# Nanobody design against L-rhamnose mutarotase

Target, L-rhamnose mutarotase: MKRKAFLIESKPGLSEEYKKRHNPIWPELKQELKKHGVCNYSIFLHENSESLFGYFEVEDEALFEKLGESEVMQQWWGYMTEVLVCESDQSLKAKEEMLSEVFHLD

Starting nanobody: EVQLVESGGGLVQAGGSLRLSCAASGFTFRNVAMGWYRQAPGKQRVVVASIDNGGRTNYPDSVKGRFTISRDNAKNTVYLQMNSLKPEDTAVYYCAKLSLFPGAETHWGQGTQVTVSS

In silico complex, binder last:
């Protein structure tokens, strides 16, 4: 089990819409995430900056890497770029920073 | 086994055109978003075009109207048509298999050099 964390940012004024789209996520997306070994997935909003901190765990790195070939995941990311700051104004890829783990307690 | 092989780079006069190709293998090409990035000497790699699995395209303002990304799912190939080239377009151009989920790996080709002389 590997732990991963990331930082992304919603577009100004769109963090509430980001929340709404995850409550609930698409049933098909939930199935794809579980199928690819993603678990303990939480996303936290810092409202003042509209930064989003995500945490998840993966059972198998090779299985996780296959998630990118899922049609459902591609559709979801296209949908979510509407509310996320991306690499450029017209990129399909959200601007992300992967975070280093500095502490863990079982 | 993801393989991305770029071709079509070279030396061209300002105002000219080039078409880059990227042959892809080792994954289900039609399901995956693809991109073209470039890296000029001493600078970071930046996106210049992307295309999703449904054919929707995106471009930064610096190349919009001059560059066109396209894909041929039957040939597992993505293209970049570059028109009205400027010296500031000089860079190594990379094909990318885009991973859109945070922390998933982006795969890169070896790159192809484009040099635009004034």
């Amino acid at each position: 089990m590997k732990r991963k964390a990331f930082l992304i940012e919603s577009k100004p004024g769109l963090s509430e819409e980001y929340k709404k789209r995850h409550n609930p996520i698409w049933p098909e997306l939930k199935q794809e995430l579980k199928k690819h070994g993603v678990c303990n997935y939480s996303i936290f909003l810092h409202e003042n900056s509209e930064s989003l901190f995500g945490y998840f765990e993966v059972e198998d790195e090779a299985l996780f890497e296959k998630l990118g070939e899922s049609e459902v995941m591609q559709q979801w990311w296209g949908y979510m770029t509407e509310v996320l700051v991306c690499e450029s104004d017209q990129s399909l890829k959200a601007k992300e920073e992967m975070l280093s783990e500095v502490f863990h307690l079982d | 086994e993801v393989q991305l092989v770029e071709s079509g780079g070279g030396l061209v006069q300002a105002g000219g055109s080039l078409r880059l190709s990227c042959a892809a293998s080792g994954f289900t090409f039609r399901n995956v978003a693809m991109g073209w990035y470039r890296q000029a000497p001493g600078k970071q790699r930046v996106v210049v075009a992307s295309i999703d699995n449904g054919g929707r395209t995106n471009y930064p303002d610096s190349v919009k109207g001059r560059f066109t990304i396209s894909r041929d799912n039957a040939k597992n190939t993505v293209y970049l048509q570059m028109n009205s080239l400027k010296p500031e377009d000089t860079a190594v151009y990379y094909c990318a298999k885009l991973s859109l989920f945070p922390g998933a790996e982006t795969h890169w080709g070896q790159g192809t050099q484009v040099t635009v002389s004034s």

The site comprised a hydrophobic pocket (target Leu33, Tyr41, Phe56, Phe64, Leu67, Met73 and Trp77), an acidic helical rim (target Glu65, Glu69 and Glu71), and a target loop running from Glu87 through Lys93. The binder's CDR3 placed Phe101 in the pocket, CDR1 met the rim, and CDR2 lay against the loop. Residues are numbered sequentially along each chain, not by an antibody scheme.

All structures and binding effects here were computed, not measured. Each mutant was made from and compared with the working design, the best binder up to that point.

1. Predicted binding after Asn53Asp/Leu100Met was weaker. Binder Leu100 had rested on target Gln74, Trp77 and Lys93, while binder Asn53 had grazed target Glu71. An aspartate near that glutamate may have been repelled, but the mutant could not be placed reliably, so neither edit could be singled out.

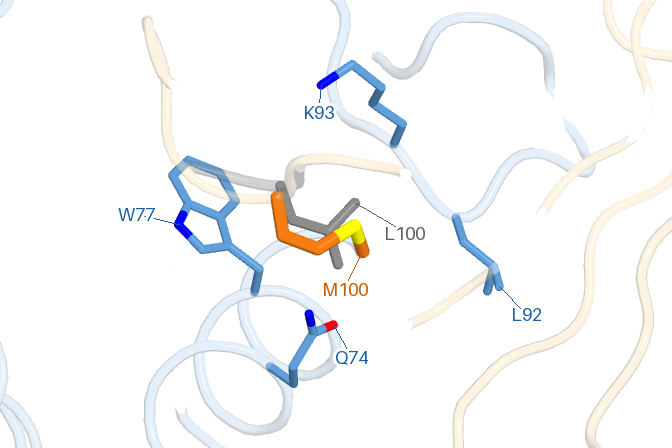
Leu100Met beside target Gln74, Trp77 and Lys93, with the old side chain gray, the new one orange and target residues blue. Only one of the repeated predictions is pictured each time, with dashes for its possible hydrogen bonds; a bond that most other predictions lack is treated as absent in the text.

2. In the presence of Asn58Leu/Phe101Tyr, modelled binding appeared about the same, and the starting design stayed. Binder position 58 lost its hydrogen bond to the target Gln90 backbone. Binder Tyr101 left target Leu33, Tyr41, Phe56 and Trp77 and met Glu65 and Gly68 on the rim. The contacts did not explain why this shift cost so little.

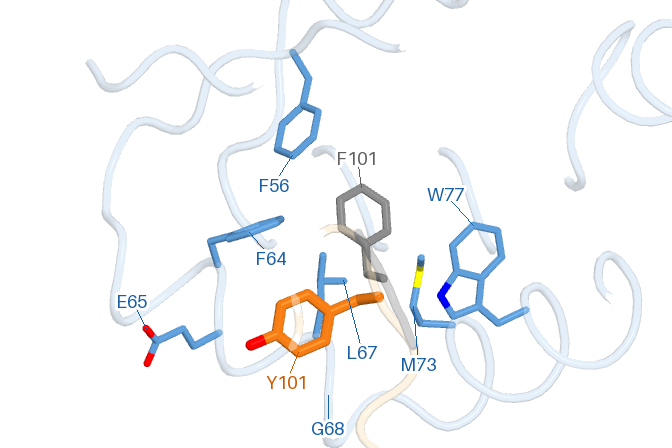
Phe101Tyr with target Phe56, Phe64, Glu65, Gly68 and Trp77.

3. What Val32Thr/Asn58Phe did, basically, was leave predicted binding as it was, so neither edit was kept. Binder Thr32 only brushed target Glu69, and Phe58 retained target Leu92 but lost Gln90. New packing by binder Thr28 on target Glu69, and by binder Leu100 on target Leu92, may have compensated.

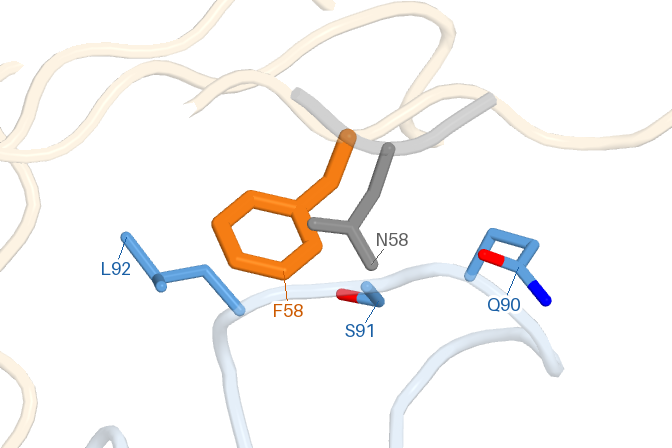
Asn58Phe with target Gln90, Ser91 and Leu92.

4. Computed affinity after Phe27Gly/Ser50Lys stood far below that of the working design, and no dependable binding arrangement emerged. Binder Ser50 had sat against target Leu92, where a long, charged lysine may fit poorly. Binder Phe27 had hardly reached the target, but removing its ring could have loosened CDR1.

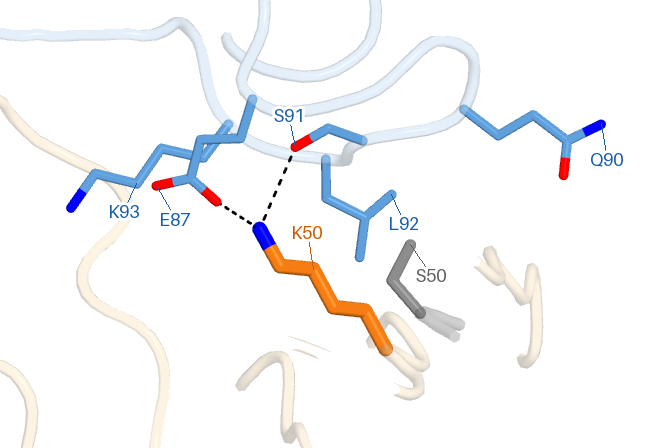
Ser50Lys with target Glu87, Leu92 and Lys93.

5. The prediction was that Asn58Leu alone left binding essentially unchanged, and it was not adopted. Leucine gave up the hydrogen bond to the target Gln90 backbone and lay along target Gln90, Ser91 and Leu92. Added nonpolar contact plausibly balanced the lost bond.

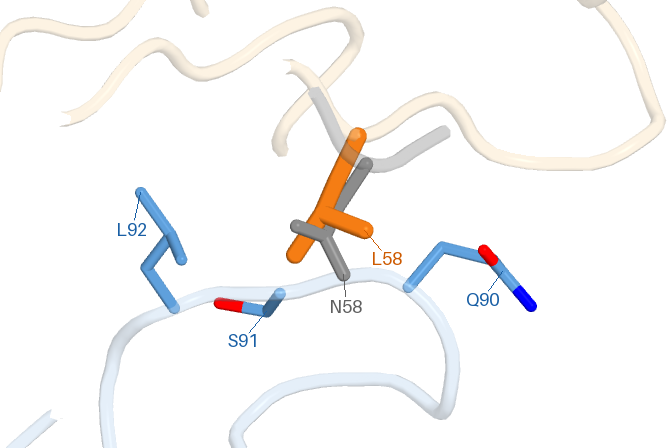
Asn58Leu with target Gln90, Ser91 and Leu92.

6. Predicted binding after Asn31Arg/Ala104Leu was stronger, and this mutant became the working design. Binder Arg31 traded a hydrogen bond to the target Glu69 backbone for packing against Glu69 and Glu71, whose charge suits arginine. Binder Leu104 reached beyond target Phe64 to Glu65 and Leu67. Binder Glu105 also lost both its backbone bond and its like-charge approach to target Glu65. Either edit could have supplied the gain.

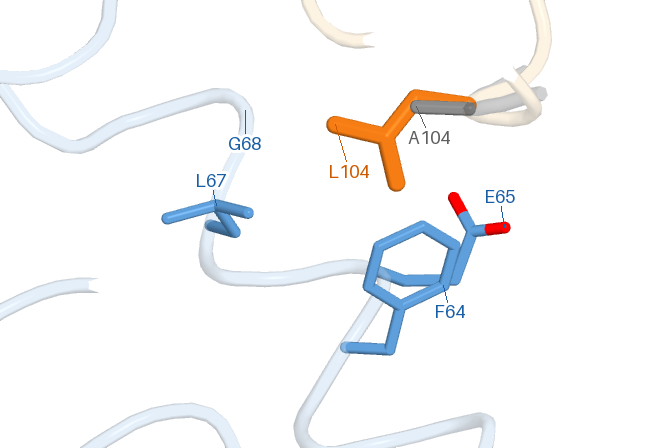
Ala104Leu with target Phe64, Glu65 and Leu67.

7. With Phe101Ile present, modelled binding appeared greatly diminished. Isoleucine retained target Leu67 and Met73 but lost Leu33, Tyr41, Phe56, Phe64 and Trp77. Hydrophobicity alone seemed insufficient: a short, branched side chain probably could not span the pocket's aromatic walls as the ring had.

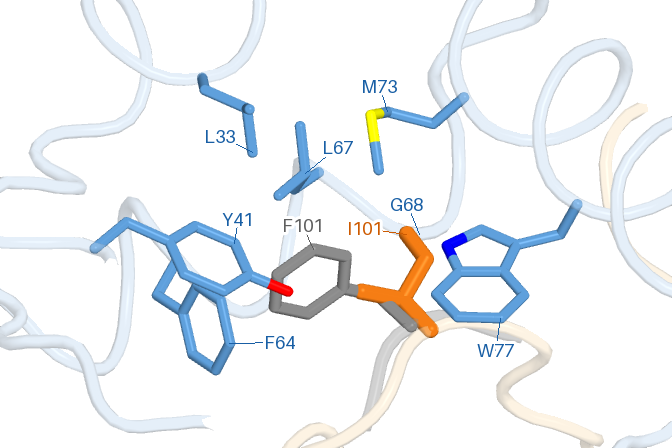
Phe101Ile with target Leu33, Tyr41, Leu67, Met73 and Trp77.

8. What Ser99Asp/Leu104Val did was sharply reduce predicted binding. Binder Asp99 made a backbone hydrogen bond to target Lys93, but the shorter Val104 no longer reached target Leu67. Binder Lys97 also lost the salt bridge it had made with target Glu69 in the working design. Thinner packing and extra negative charge near an acidic site may both have contributed.

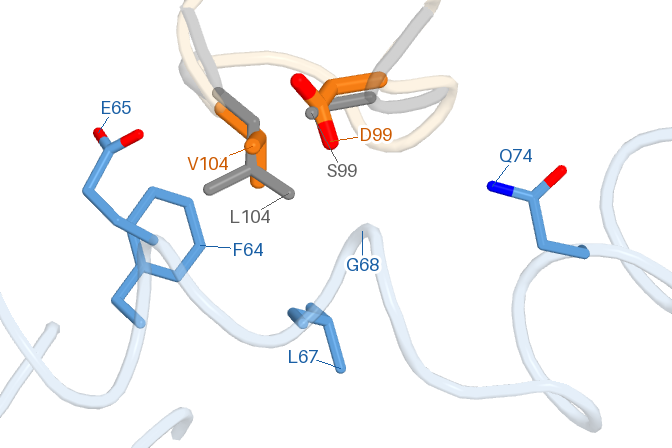
Ser99Asp/Leu104Val with target Phe64, Glu65, Leu67 and Gln74.

9. Expected affinity after Arg31Tyr/Leu98Ala fell below that of the working design. Binder Tyr31 kept target Glu71 but lost Glu69, to which binder Thr28 also stopped hydrogen bonding. Binder Ala98 lacked leucine's backbone bond to target Gln74. A looser hold on the rim was a plausible cause, though the edits were not separated.

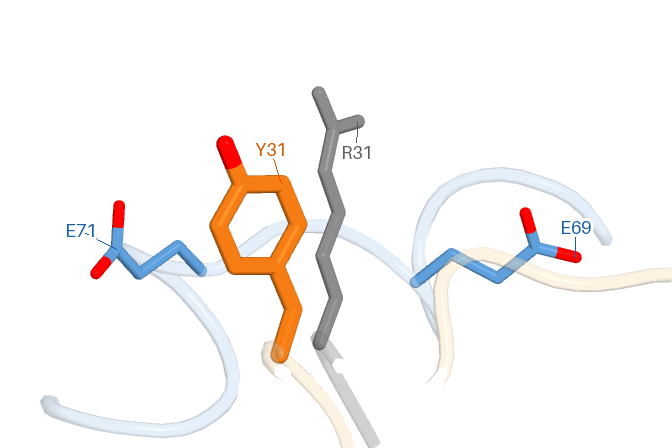
Arg31Tyr with target Glu69 and Glu71.

10. The prediction for Asn58Leu, now alongside binder Arg31 and Leu104, was stronger binding, and the edit was carried forward. Leucine covered target Gln90, Ser91 and Leu92, as in mutant 5. Here, however, the asparagine it replaced already lacked a hydrogen bond to Gln90, so the extra packing may have come without that cost.

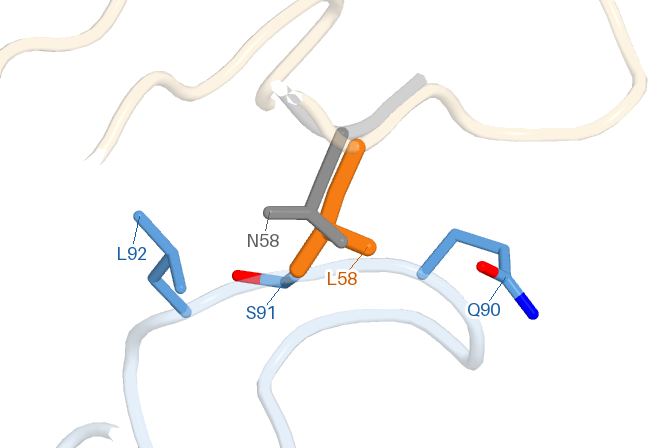
Asn58Leu beside target Gln90, Ser91 and Leu92.

11. Computed binding after Phe101Tyr was much weaker. The tyrosine hydrogen bonded to target Tyr41 but lacked phenylalanine's contacts with target Phe56 and Phe64. Binder Lys97 and Leu98 lost their respective links to target Glu69 and Gln74. This version of CDR3 may have accommodated the hydroxyl only by shifting unfavorably.

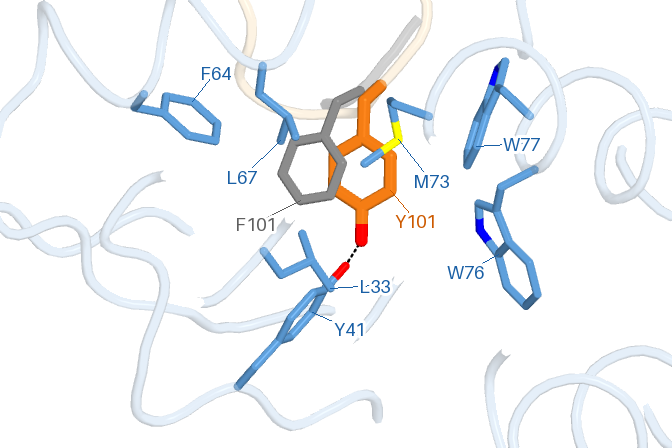
Phe101Tyr with target Leu33, Tyr41, Phe64 and Trp77.

12. In the presence of Leu98Met/Leu104Val, modelled binding appeared diminished. Binder Met98 made only glancing contacts and lost the backbone bond to target Gln74, while Val104 again fell short of target Leu67. The backbone bond from binder Gly103 to target Glu96 also disappeared. A new salt bridge between binder Arg30 and target Glu71 apparently did not offset these losses.

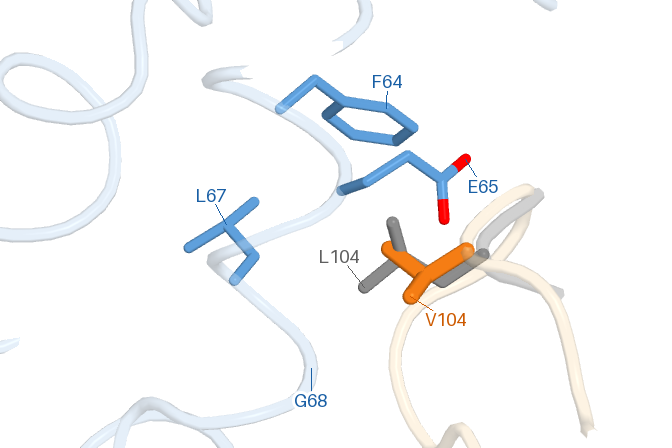
Leu104Val with target Phe64, Glu65 and Leu67.

13. The basic effect of Arg56Gly/Leu100Asn was a large drop in predicted binding. Binder Asn100 kept target Trp77 and hydrogen bonded to the target Leu92 backbone, but gave up packing against Gln74 and Lys93. Binder Arg56 had scarcely met the target, making the loss of leucine's nonpolar surface the likelier cause, although glycine could also have unsettled CDR2.

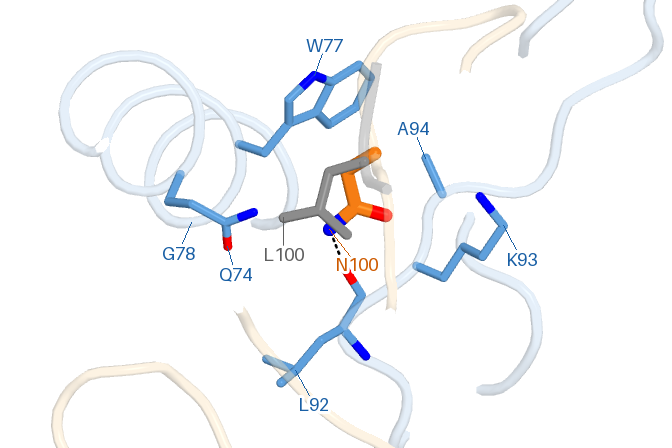
Leu100Asn with target Gln74, Trp77, Leu92 and Lys93.

14. Computed affinity after Leu100Tyr stood far below that of the working design. Tyrosine retained target Gln74, Trp77 and Lys93 and added Leu92, so its own contacts did not explain the drop. Binder Asp52 lost target Leu92, and binder Thr28 lost its backbone bond to target Glu69, suggesting that the larger ring displaced other parts of the interface.

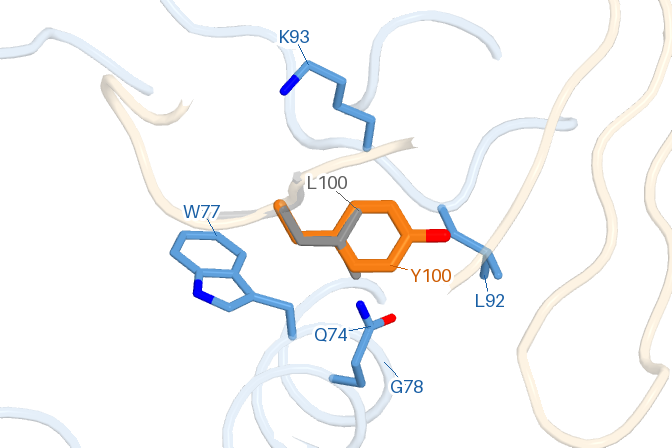
Leu100Tyr with target Gln74, Trp77, Leu92 and Lys93.

15. The prediction was that Ser99Thr/Pro102Leu weakened binding severely. Binder Thr99 gained a backbone bond to target Lys93. Binder Leu102 kept target Phe6 and exchanged Trp77 for Phe56 and Phe64, while binder Leu100 lost target Gln74. Removing proline's constraint or adding a branched residue at 99 may have distorted the loop, despite the new contacts.

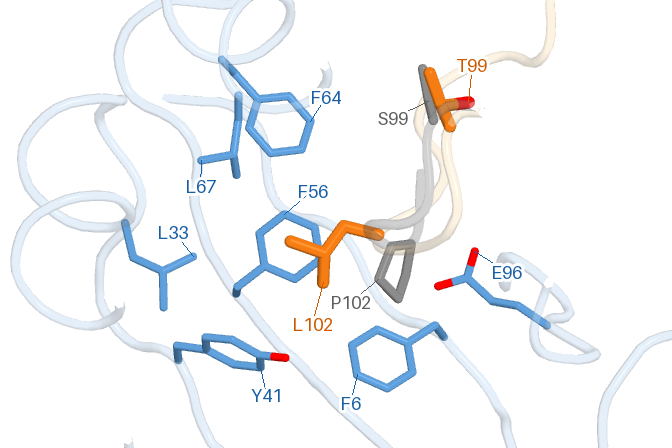
Ser99Thr/Pro102Leu with target Phe6, Phe56, Phe64 and Glu96.

16. Predicted binding after Ser99Gly/Phe101Tyr was stronger, and both edits entered the working design. Binder Tyr101 hydrogen bonded to target Tyr41 and reached Trp76, while giving up Phe56 and Phe64. Binder Gly99, Leu100 and Arg31 gained backbone bonds to target Lys93, Trp77 and Gln74, respectively. Only Gly99 distinguished this from mutant 11, so its flexibility probably let the loop seat the tyrosine. Glycine was not tested with phenylalanine at 101.

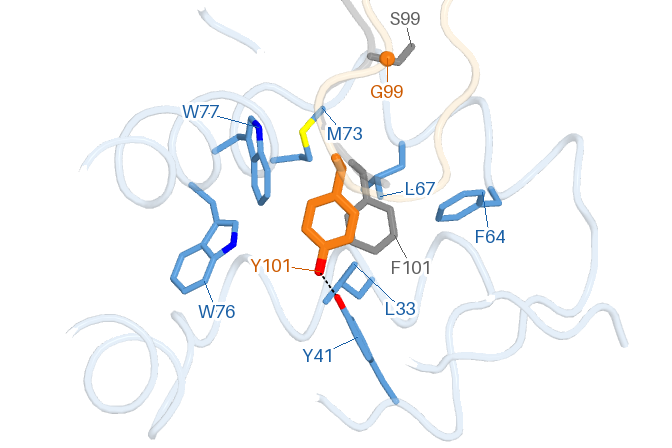
Ser99Gly/Phe101Tyr with target Leu33, Tyr41, Trp76 and Trp77.

17. With Arg31Leu/Tyr101Gly present, modelled binding appeared greatly diminished. Binder Gly101 had no side chain to fill the pocket or bond to target Tyr41. Binder Leu31 lacked arginine's charge and only skimmed the rim, losing the backbone bond to target Gln74. The vacant pocket was a likely cause, but both edits removed contacts.

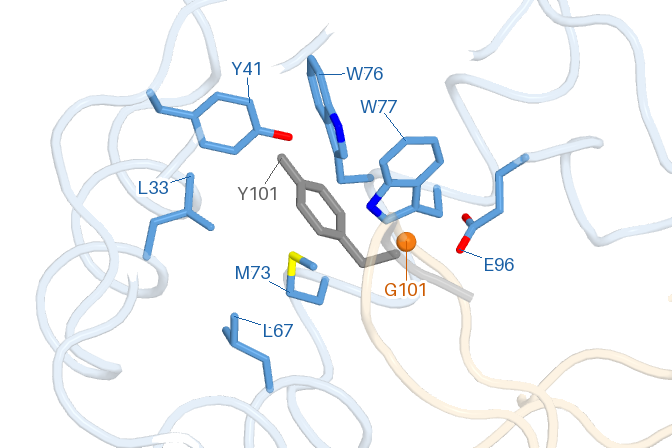
Tyr101Gly with target Tyr41, Met73, Trp77 and Glu96.

18. What Arg31Tyr/Val32Thr did was reduce predicted binding. Binder Tyr31 preserved arginine's contacts with target Glu69 and Gln74, but Thr32 loosened its contact with Glu69, and binder Leu100 lost its backbone bond to target Trp77. Val32Thr had been tolerated in mutant 3, hinting that the missing positive charge mattered, although that was a different background.

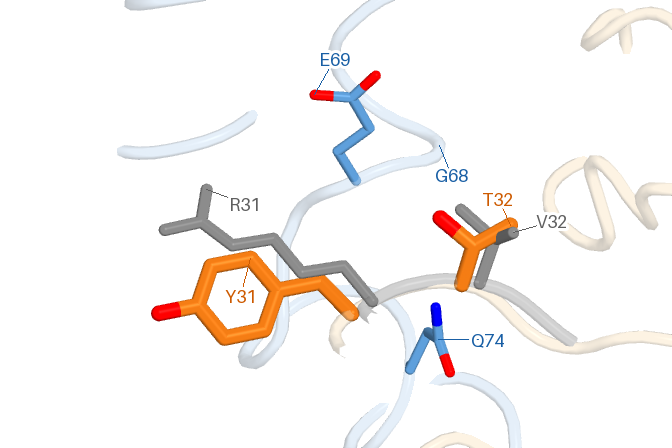
Arg31Tyr/Val32Thr with target Gly68, Glu69 and Gln74.

19. Expected affinity after Leu58Ile/Tyr101Gly stood far below that of the working design. Binder Ile58 touched the same target residues as leucine, whereas Gly101 again vacated the pocket, and binder Leu100 lost its backbone bond to target Trp77. Together with mutant 17, this pointed to the missing ring, though that edit was never made alone.

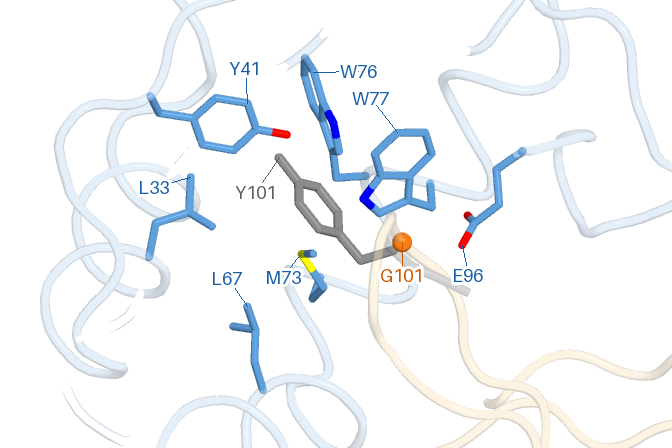
Tyr101Gly with target Leu33, Tyr41, Leu67, Met73 and Trp77.

The best design overall was mutant 16, which carried Asn31Arg/Asn58Leu/Ser99Gly/Phe101Tyr/Ala104Leu. Its predicted binding was far stronger than that of the starting nanobody, and its interface was modelled with confidence.

Final sequence: EVQLVESGGGLVQAGGSLRLSCAASGFTFRRVAMGWYRQAPGKQRVVVASIDNGGRTLYPDSVKGRFTISRDNAKNTVYLQMNSLKPEDTAVYYCAKLGLYPGLETHWGQGTQVTVSS

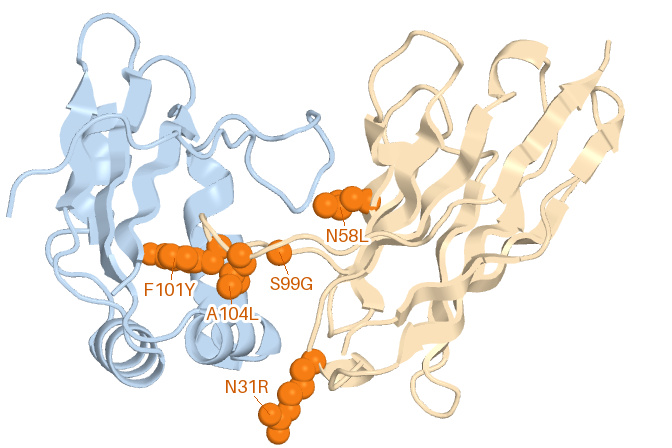
The whole final complex, with the target pale blue, the binder pale orange and side chains that differ from the start as orange spheres.

The predictions favored an aromatic ring at binder position 101, in the pocket formed by target Leu33, Tyr41, Leu67, Met73 and Trp77. Phenylalanine served with serine at 99, while tyrosine came out ahead only alongside glycine there. Around this anchor they favored binder Leu100 against target Trp77 and Lys93, binder Pro102 against target Phe6, and binder Leu104, long enough to reach target Leu67. Outside CDR3, the preferred design placed a positively charged Arg31 at the target's acidic rim and a nonpolar Leu58 along target Gln90 to Leu92, the latter helping only after positions 31 and 104 had changed.

The predictions disfavored isoleucine or glycine at binder position 101 and a bulky tyrosine at 100. On the less certain evidence of paired edits, they also argued against methionine or asparagine at 100, aspartate or threonine at 99, valine at 104, lysine at 50, and replacing binder Arg31, Leu98 or Pro102. Overall, they favored a filled pocket and a CDR3 able to lay its backbone against the target, and added contacts alone were no assurance of a gain.